Redesigning a nanobody against Campylobacter jejuni FliW

Target, flagellar assembly factor FliW: MTLAVKCPILGFEETKNMEFSTIDEVFVRLKSLDGKDFSFVLINPYLIRPDYEFDIPTYYQELLSLTPESNMKIFNIVAIAKSIEESTVNFLAPVVINLDNNTMVQVILDTVNYPDFFQADQIANYIKK

Starting nanobody, numbered sequentially like the target: DVQLQASGGGSVQAGGSLRLSCVASQNLSPNWKMGWYRQVPGSQRERVALIIEDITDYAGSVEGRFTISRDNAKNSIYLQMNNLKPEDSAVYYCRAYLFTAYWGQGTQVTVSS

In silico complex, binder last:
């Protein structure tokens, strides 16, 4: 499905539309439809970090037209390494999607307010032992 | 906005069971994070259980004894509490989160030895 980008993505500011697709049970893909040619691999953060939570600033809520009834999804960009366990997740820049109106933003979180969130946090840190 | 009503608390002897219920005032889609927290006077609220879609997570102290479940048709979540211990005594709060959090008023659980 096609998502309208409502706030510039850092480094990809000319991209206004992305194609969302499912890769498998764990990962999804966002592929640029305009601007630079690129794609993201993303994870549902709750599969590895069920307590992952942040306040969405009002500015982003308005851009997405979020209400309590909204069908909202959160995904985090994954940098794929040689194994899933060594791959990293960006917990400081979640992608928020409103599926009712097919809009998306990347929310940039502040490390002062989220000192336990990291830009490149290994998936291995969240695998139960 | 969203109002949450928790119920099902009460007094029970150690080893007993209780089932807590929490009803939301409106439809909450499965992508809302719902959960149960508990608080003993003088301490911070602690997370007990979470559910989002089909994913659940439990505090280590209750894992294997408590089960969170969700009935989207009734806008409700439940906490089945088995093999209760005196240290489980607390006020239990339900919580709903999507981009901001809403809290219920709480229901008292008292477990006597």
């Amino acid at each position: 499905m096609t998502l309208a980008v409502k706030c510039p993505i850092l480094g990809f500011e000319e991209t206004k539309n992305m194609e969302f697709s499912t890769i498998d049970e764990v990962f999804v893909r966002l592929k640029s439809l305009d601007g630079k040619d690129f794609s993201f691999v993303l994870i549902n953060p709750y599969l590895i970090r069920p307590d992952y939570e942040f306040d969405i600033p009002t500015y982003y809520q308005e851009l997405l037209s979020l209400t309590p009834e909204s069908n909202m999804k959160i995904f985090n960009i994954v940098a794929i390494a040689k194994s899933i366990e060594e791959s990293t997740v960006n917990f400081l820049a979640p992608v928020v999607i409103n599926l009712d109106n097919n809009t998306m933003v990347q929310v940039i979180l502040d490390t002062v307010n989220y000192p336990d969130f990291f830009q490149a946090d290994q998936i291995a840190n969240y695998i139960k032992k | 906005d969203v109002q949450l009503q928790a119920s099902g608390g009460g007094s029970v002897q150690a080893g007993g069971s209780l089932r807590l219920s929490c009803v939301a005032s409106q439809n909450l889609s499965p992508n809302w994070k719902m959960g149960w927290y508990r608080q003993v006077p003088g301490s911070q609220r602690e997370r007990v259980a979470l559910i989002i879609e089909d994913i659940t997570d439990y505090a280590g102290s209750v894992e294997g004894r408590f089960t969170i479940s969700r009935d989207n048709a009734k806008n409700s979540i439940y906490l089945q509490m088995n093999n209760l211990k005196p240290e489980d005594s607390a006020v239990y709060y339900c919580r709903a989160y999507l981009f901001t959090a809403y809290w219920g008023q709480g229901t008292q659980v008292t477990v006597s030895s």

All structures and binding effects here are computed, not measured, and may be mistaken.

The I52->K/Y97->H variant shows essentially unchanged predicted binding. In CDR2, K52 lies against target Y46 as isoleucine did. In CDR3, H97 still rests on target E53, but trades a hydrogen bond to the target's F54 backbone for one to D55. The starting design remains the incumbent.

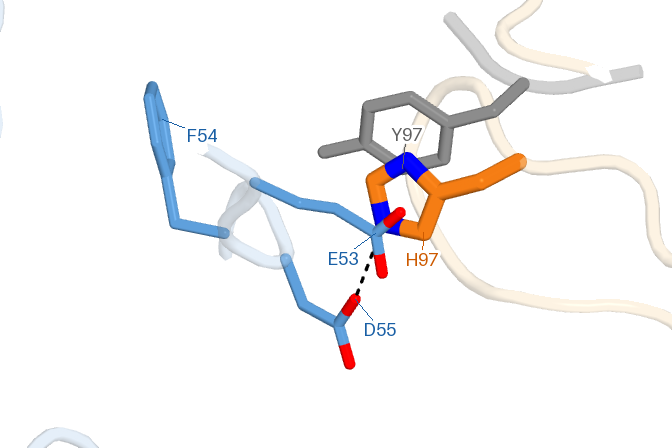
Y97->H beside target E53, F54 and D55, with the old side chain gray, the new one orange and target residues blue. The close-ups each come from a single predicted structure, whose polar contacts are dashed; only those that persist from model to model count as bonds in the text.

Given L98->P/F99->Y, the model expects diminished binding. Y99 keeps phenylalanine's contacts with target I56, Q61, L66, T67 and P68 and adds a backbone hydrogen bond to I56. Proline, however, only grazes target M72, which leucine packed against, and may also constrain CDR3.

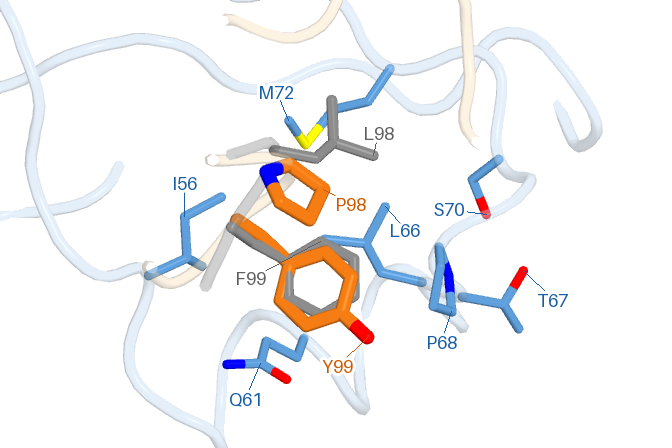
L98->P/F99->Y with target I56, Q61, L66, P68 and M72.

The predicted verdict on Y97->K is beneficial. Lysine preserves both the packing on target E53 and the hydrogen bond to the F54 backbone, and adds a salt bridge to D55. Positive charge plausibly suits this acidic loop. This variant becomes the incumbent.

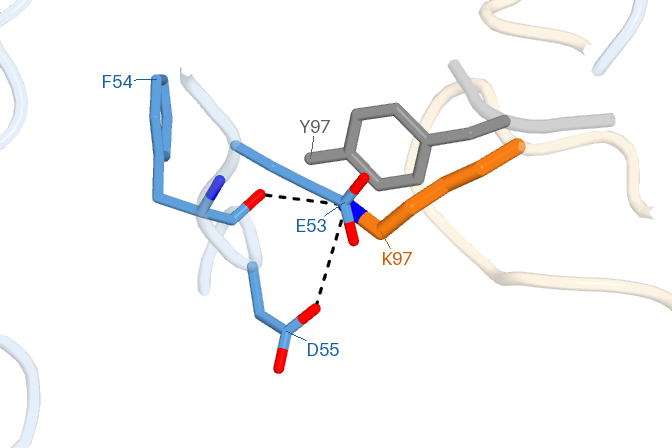
Y97->K with target E53, F54 and D55.

In silico, the affinity of K33->T/R95->T falls far below the incumbent's. K33 in CDR1 and R95 in CDR3 both formed salt bridges to target E53, and K33 also hydrogen-bonded to the target backbone at P50 and Y52. Neither short, neutral threonine holds a steady contact, so this polar anchor appears to be lost.

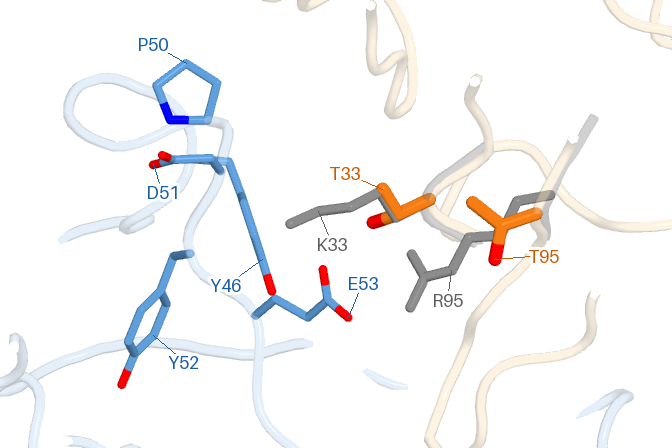
K33->T/R95->T with target P50, Y52 and E53.

The complex bearing K97->L is likely looser than the incumbent's. Leucine still covers target E53, but loses the bonds to F54 and D55. Packing alone seems insufficient here.

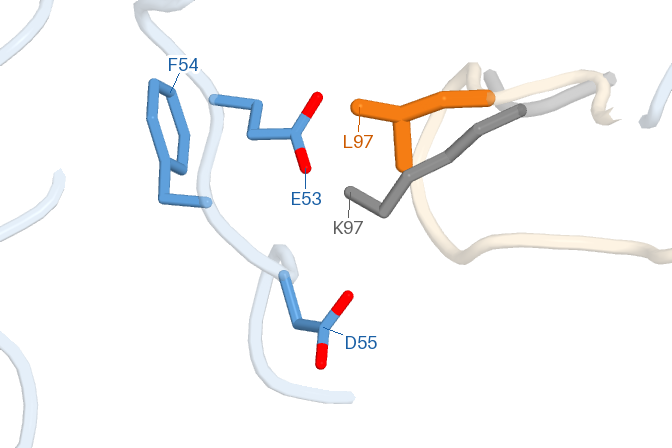
K97->L with target E53, F54 and D55.

The L98->F/F99->Y variant shows about the same predicted binding as the incumbent. F98 retains leucine's contacts with target P68 and M72 and also reaches S70. Y99 gains the backbone bond to target I56 but leaves P68. Both rings seem to fit, without a net benefit, and the incumbent stays.

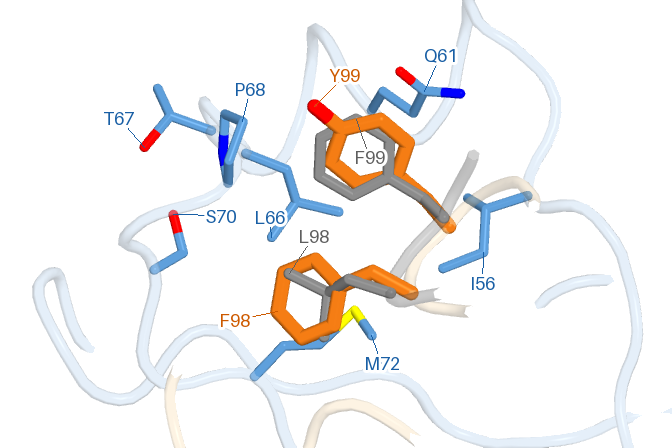
L98->F/F99->Y with target I56, P68, S70 and M72.

Given W32->S/R95->L, the model expects weaker binding. W32 in CDR1 lay against target P68 and hydrogen-bonded to its backbone, whereas little serine makes no lasting contact. L95 merely brushes target E53 and cannot form arginine's salt bridge. Either loss could be responsible.

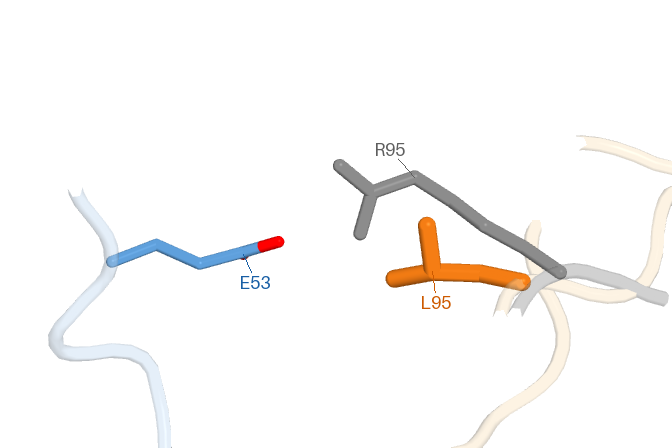
R95->L with target E53.

F99->R is predicted to be detrimental. Arginine hydrogen-bonds to target Q61 and still lies along L66, T67 and P68, but loses I56, while binder L98 slips off target P68. This partly hydrophobic patch probably accommodates a ring better than a charge.

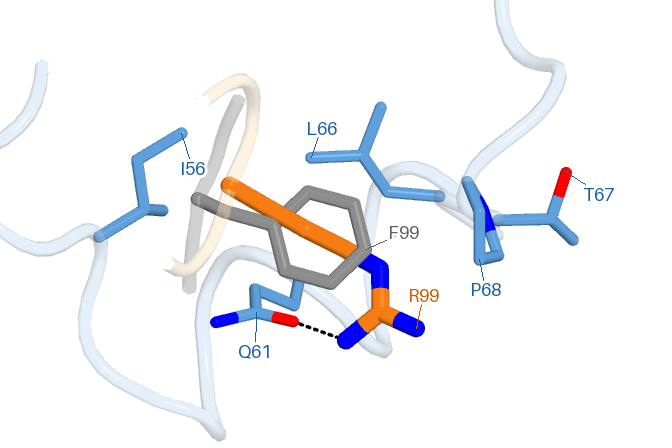
F99->R with target I56, Q61, L66, T67 and P68.

In silico, the affinity of N31->Y/I55->Y is on par with the incumbent's. In CDR1, Y31 gives up a hydrogen bond to the target's M72 backbone and instead spreads over target N71, M72, K73 and L99. In CDR2, Y55 covers target Y46 and L47 as isoleucine did. The extra bulk brings no evident advantage.

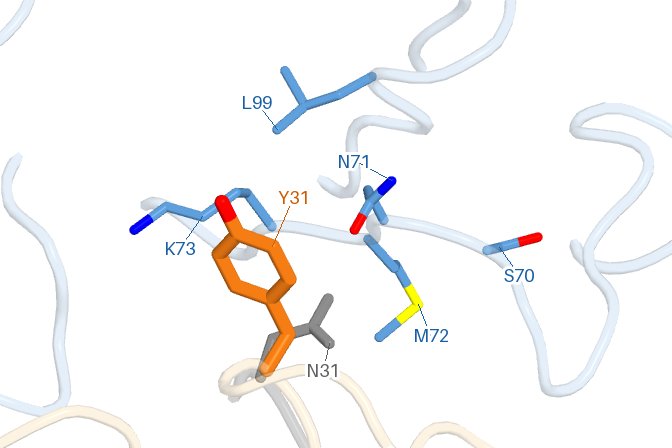
N31->Y with target N71, M72, K73 and L99.

The complex bearing N31->T/R95->N is likely looser. T31 leaves target M72 and touches only K73, and N95 loses the salt bridge to target E53. Binder K97 now pairs with that glutamate, apparently without making up for these losses.

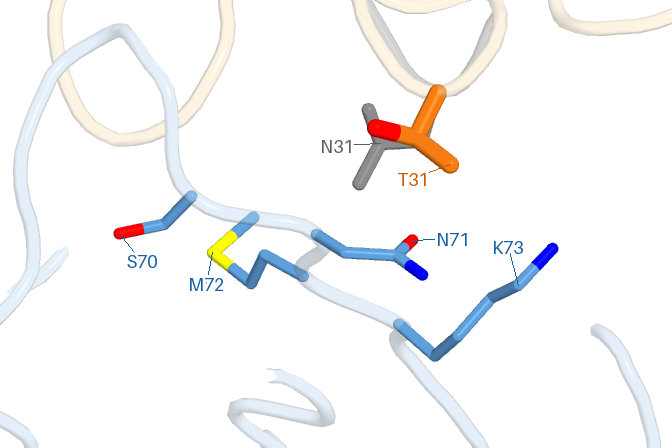
N31->T with target M72 and K73.

The I55->V/R95->P variant shows reduced predicted binding. V55 keeps target Y46 and exchanges L47 for P50, while P95 makes no steady contact. Again binder K97 bridges to target E53 without rescuing the design. Losing arginine is the likelier cause, though no variant tests that swap alone.

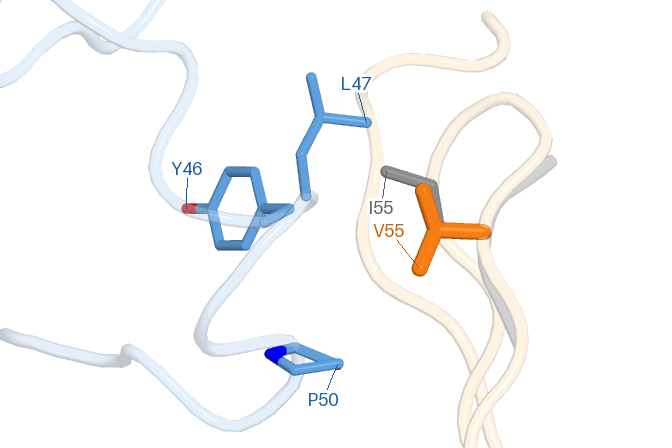
I55->V with target Y46, L47 and P50.

Given K33->R/K97->L, the model expects diminished binding. R33 keeps lysine's bonds to target P50, Y52 and E53 and adds contacts with D51, but L97 again forfeits the bonds to target F54 and D55. Since K97->L was unfavorable alone, the result does not show that arginine is a poor fit at 33.

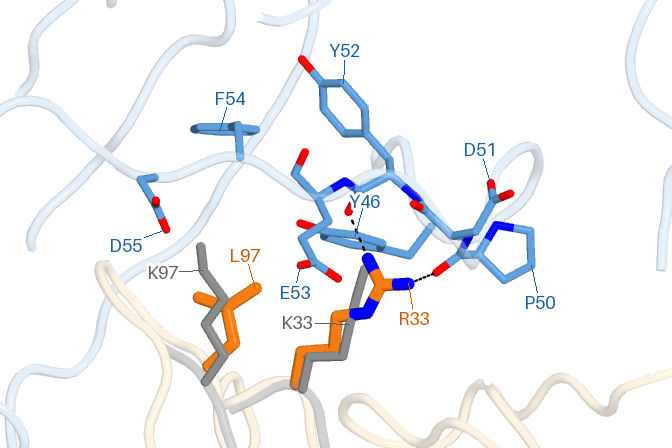
K33->R/K97->L with the target stretch from P50 to D55.

The predicted verdict on K33->L/L98->Y is strongly detrimental. Y98 keeps its hold on target P68 and M72 and adds hydrogen bonds to the S70 and M72 backbone. L33 touches target E53 but loses lysine's salt bridge and hydrogen bonds. A hydrocarbon beside these oxygen atoms is the more plausible source of the drop.

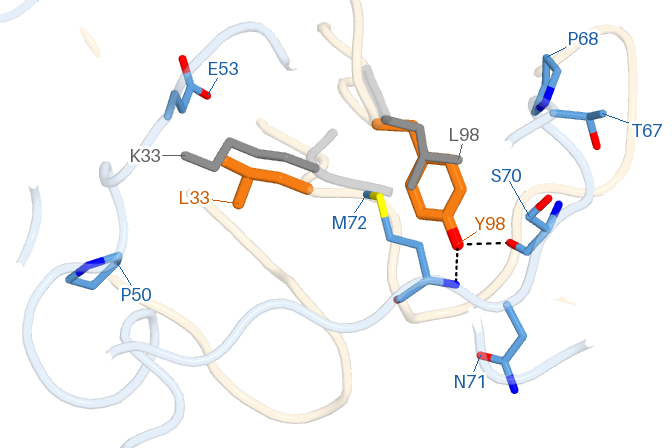
K33->L/L98->Y with target P50, E53, P68, S70 and M72.

In silico, I55->L/F99->I roughly matches the incumbent's affinity. L55 preserves the packing on target Y46 and L47. I99 holds target Q61, L66 and T67 but lets go of I56 and P68, while binder N31 gains a hydrogen bond to target K73. In this combination, at least, position 99 need not be aromatic.

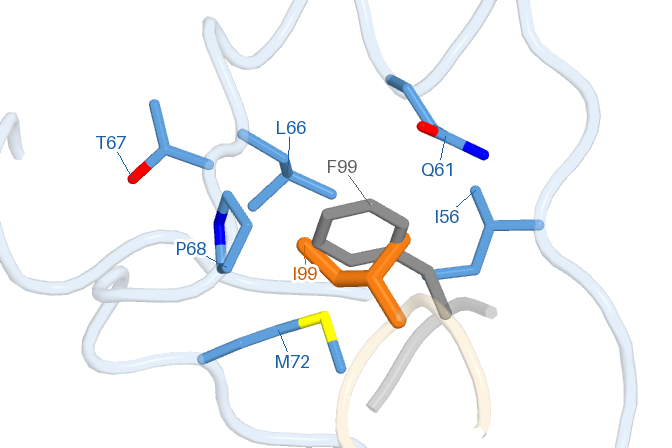
F99->I with target I56, Q61, L66, T67 and P68.

The complex bearing L98->R/F99->Y is likely looser. R98 hydrogen-bonds to the target backbone at T67, P68 and S70 and still touches M72, but no longer packs on P68. Y99 loses target I56 and P68. The new bonds may not repay the lost packing and the cost of drawing a charge out of water.

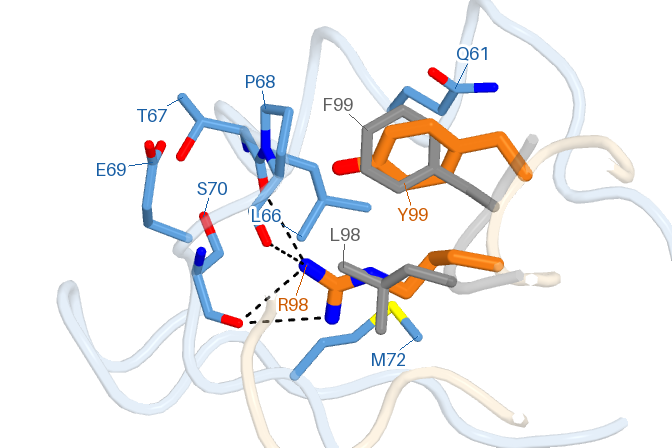
L98->R/F99->Y with target Q61, L66, T67, P68, S70 and M72.

The F99->Y/A101->G variant shows improved predicted binding. Y99 packs on target I56, Q61, L66 and T67 and adds the backbone bond to I56. Target P68 loses binder residues 98 and 99 but gains V2, Q26 and S29. G101 only skims target D55, where alanine had no steady contact, so it may act by letting CDR3 settle differently. Neither swap is tested alone, and both pass into the new incumbent.

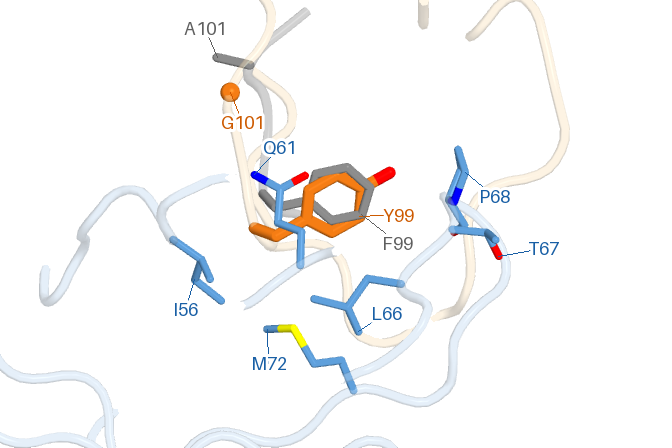
F99->Y/A101->G with target I56, Q61, L66, T67 and P68.

Given N31->S/K97->H, the model expects improved binding. In the incumbent, N31 hydrogen-bonds to target N71; serine keeps that bond and adds one to the M72 backbone. H97 retains the contacts with target E53 and F54 and replaces the D55 salt bridge with a hydrogen bond. Polar bonding may therefore matter more at 97 than charge itself, though the gain belongs to the pair. This variant becomes the incumbent.

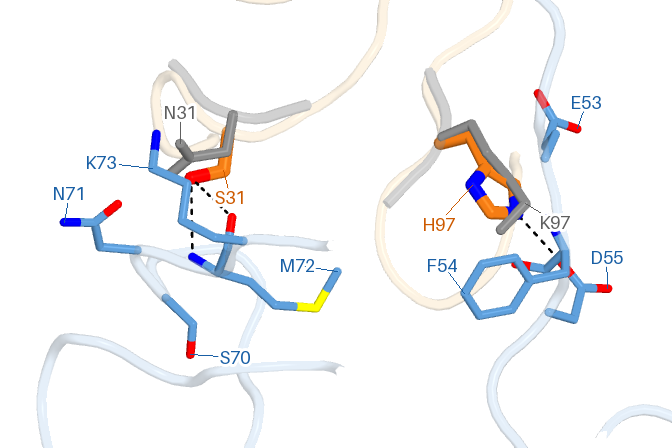
N31->S/K97->H with target E53, F54, D55, N71 and M72.

Y99->E/T100->L is predicted to be strongly detrimental. L100 packs on target D55, which threonine scarcely reached, but E99 loses all of tyrosine's steady contacts. Binder K33 also loses its salt bridge to target E53. An acid probably fares badly between a hydrophobic patch and an acidic loop, and the disruption seems to spread.

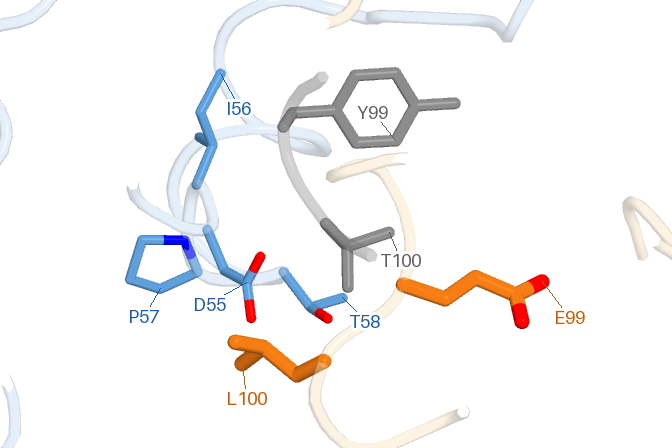
Y99->E/T100->L with target D55, I56, P57 and T58, the old binder laid onto the new pose.

The best design carries N31->S/Y97->H/F99->Y/A101->G and is predicted to bind far better than the start, with a confidently modelled interface.

Final nanobody: DVQLQASGGGSVQAGGSLRLSCVASQNLSPSWKMGWYRQVPGSQRERVALIIEDITDYAGSVEGRFTISRDNAKNSIYLQMNNLKPEDSAVYYCRAHLYTGYWGQGTQVTVSS

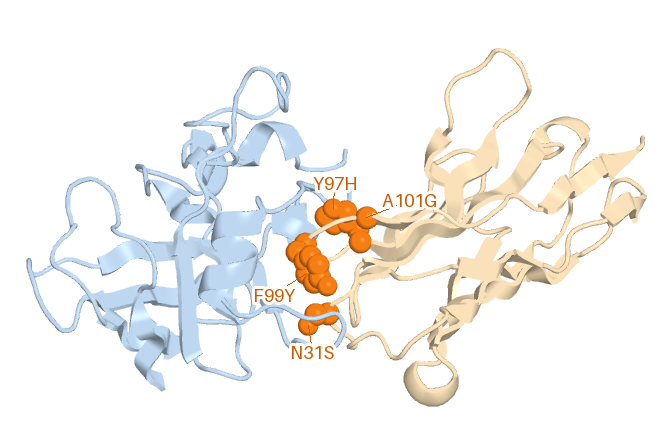
The final complex, target pale blue and binder pale orange, with side chains that differ from the start as orange spheres.

The predictions favor a binder that meets FliW's acidic loop, from P50 to D55, with positive charges and hydrogen-bond donors. Binder K33 and R95 converge on target E53, and every variant that removes either charge fares worse, although each also carries another swap. Position 97 favors lysine or histidine, able to bond to both target F54 and D55.

Nearby, the predictions favor uncharged packing: tyrosine or phenylalanine at binder 99 against target I56, Q61, L66 and T67, leucine or phenylalanine at 98 against target M72, and W32 against target P68. Binder 55 accepts several hydrophobic side chains over target Y46 and L47. Serine at 31, bonding to target N71 and M72, and glycine at 101 each belong to a favorable pair of swaps. The modelled changes to avoid are neutralizing 33 or 95, putting leucine at 97, placing either charge at 99 and, less certainly, using proline or arginine at 98 or shrinking W32.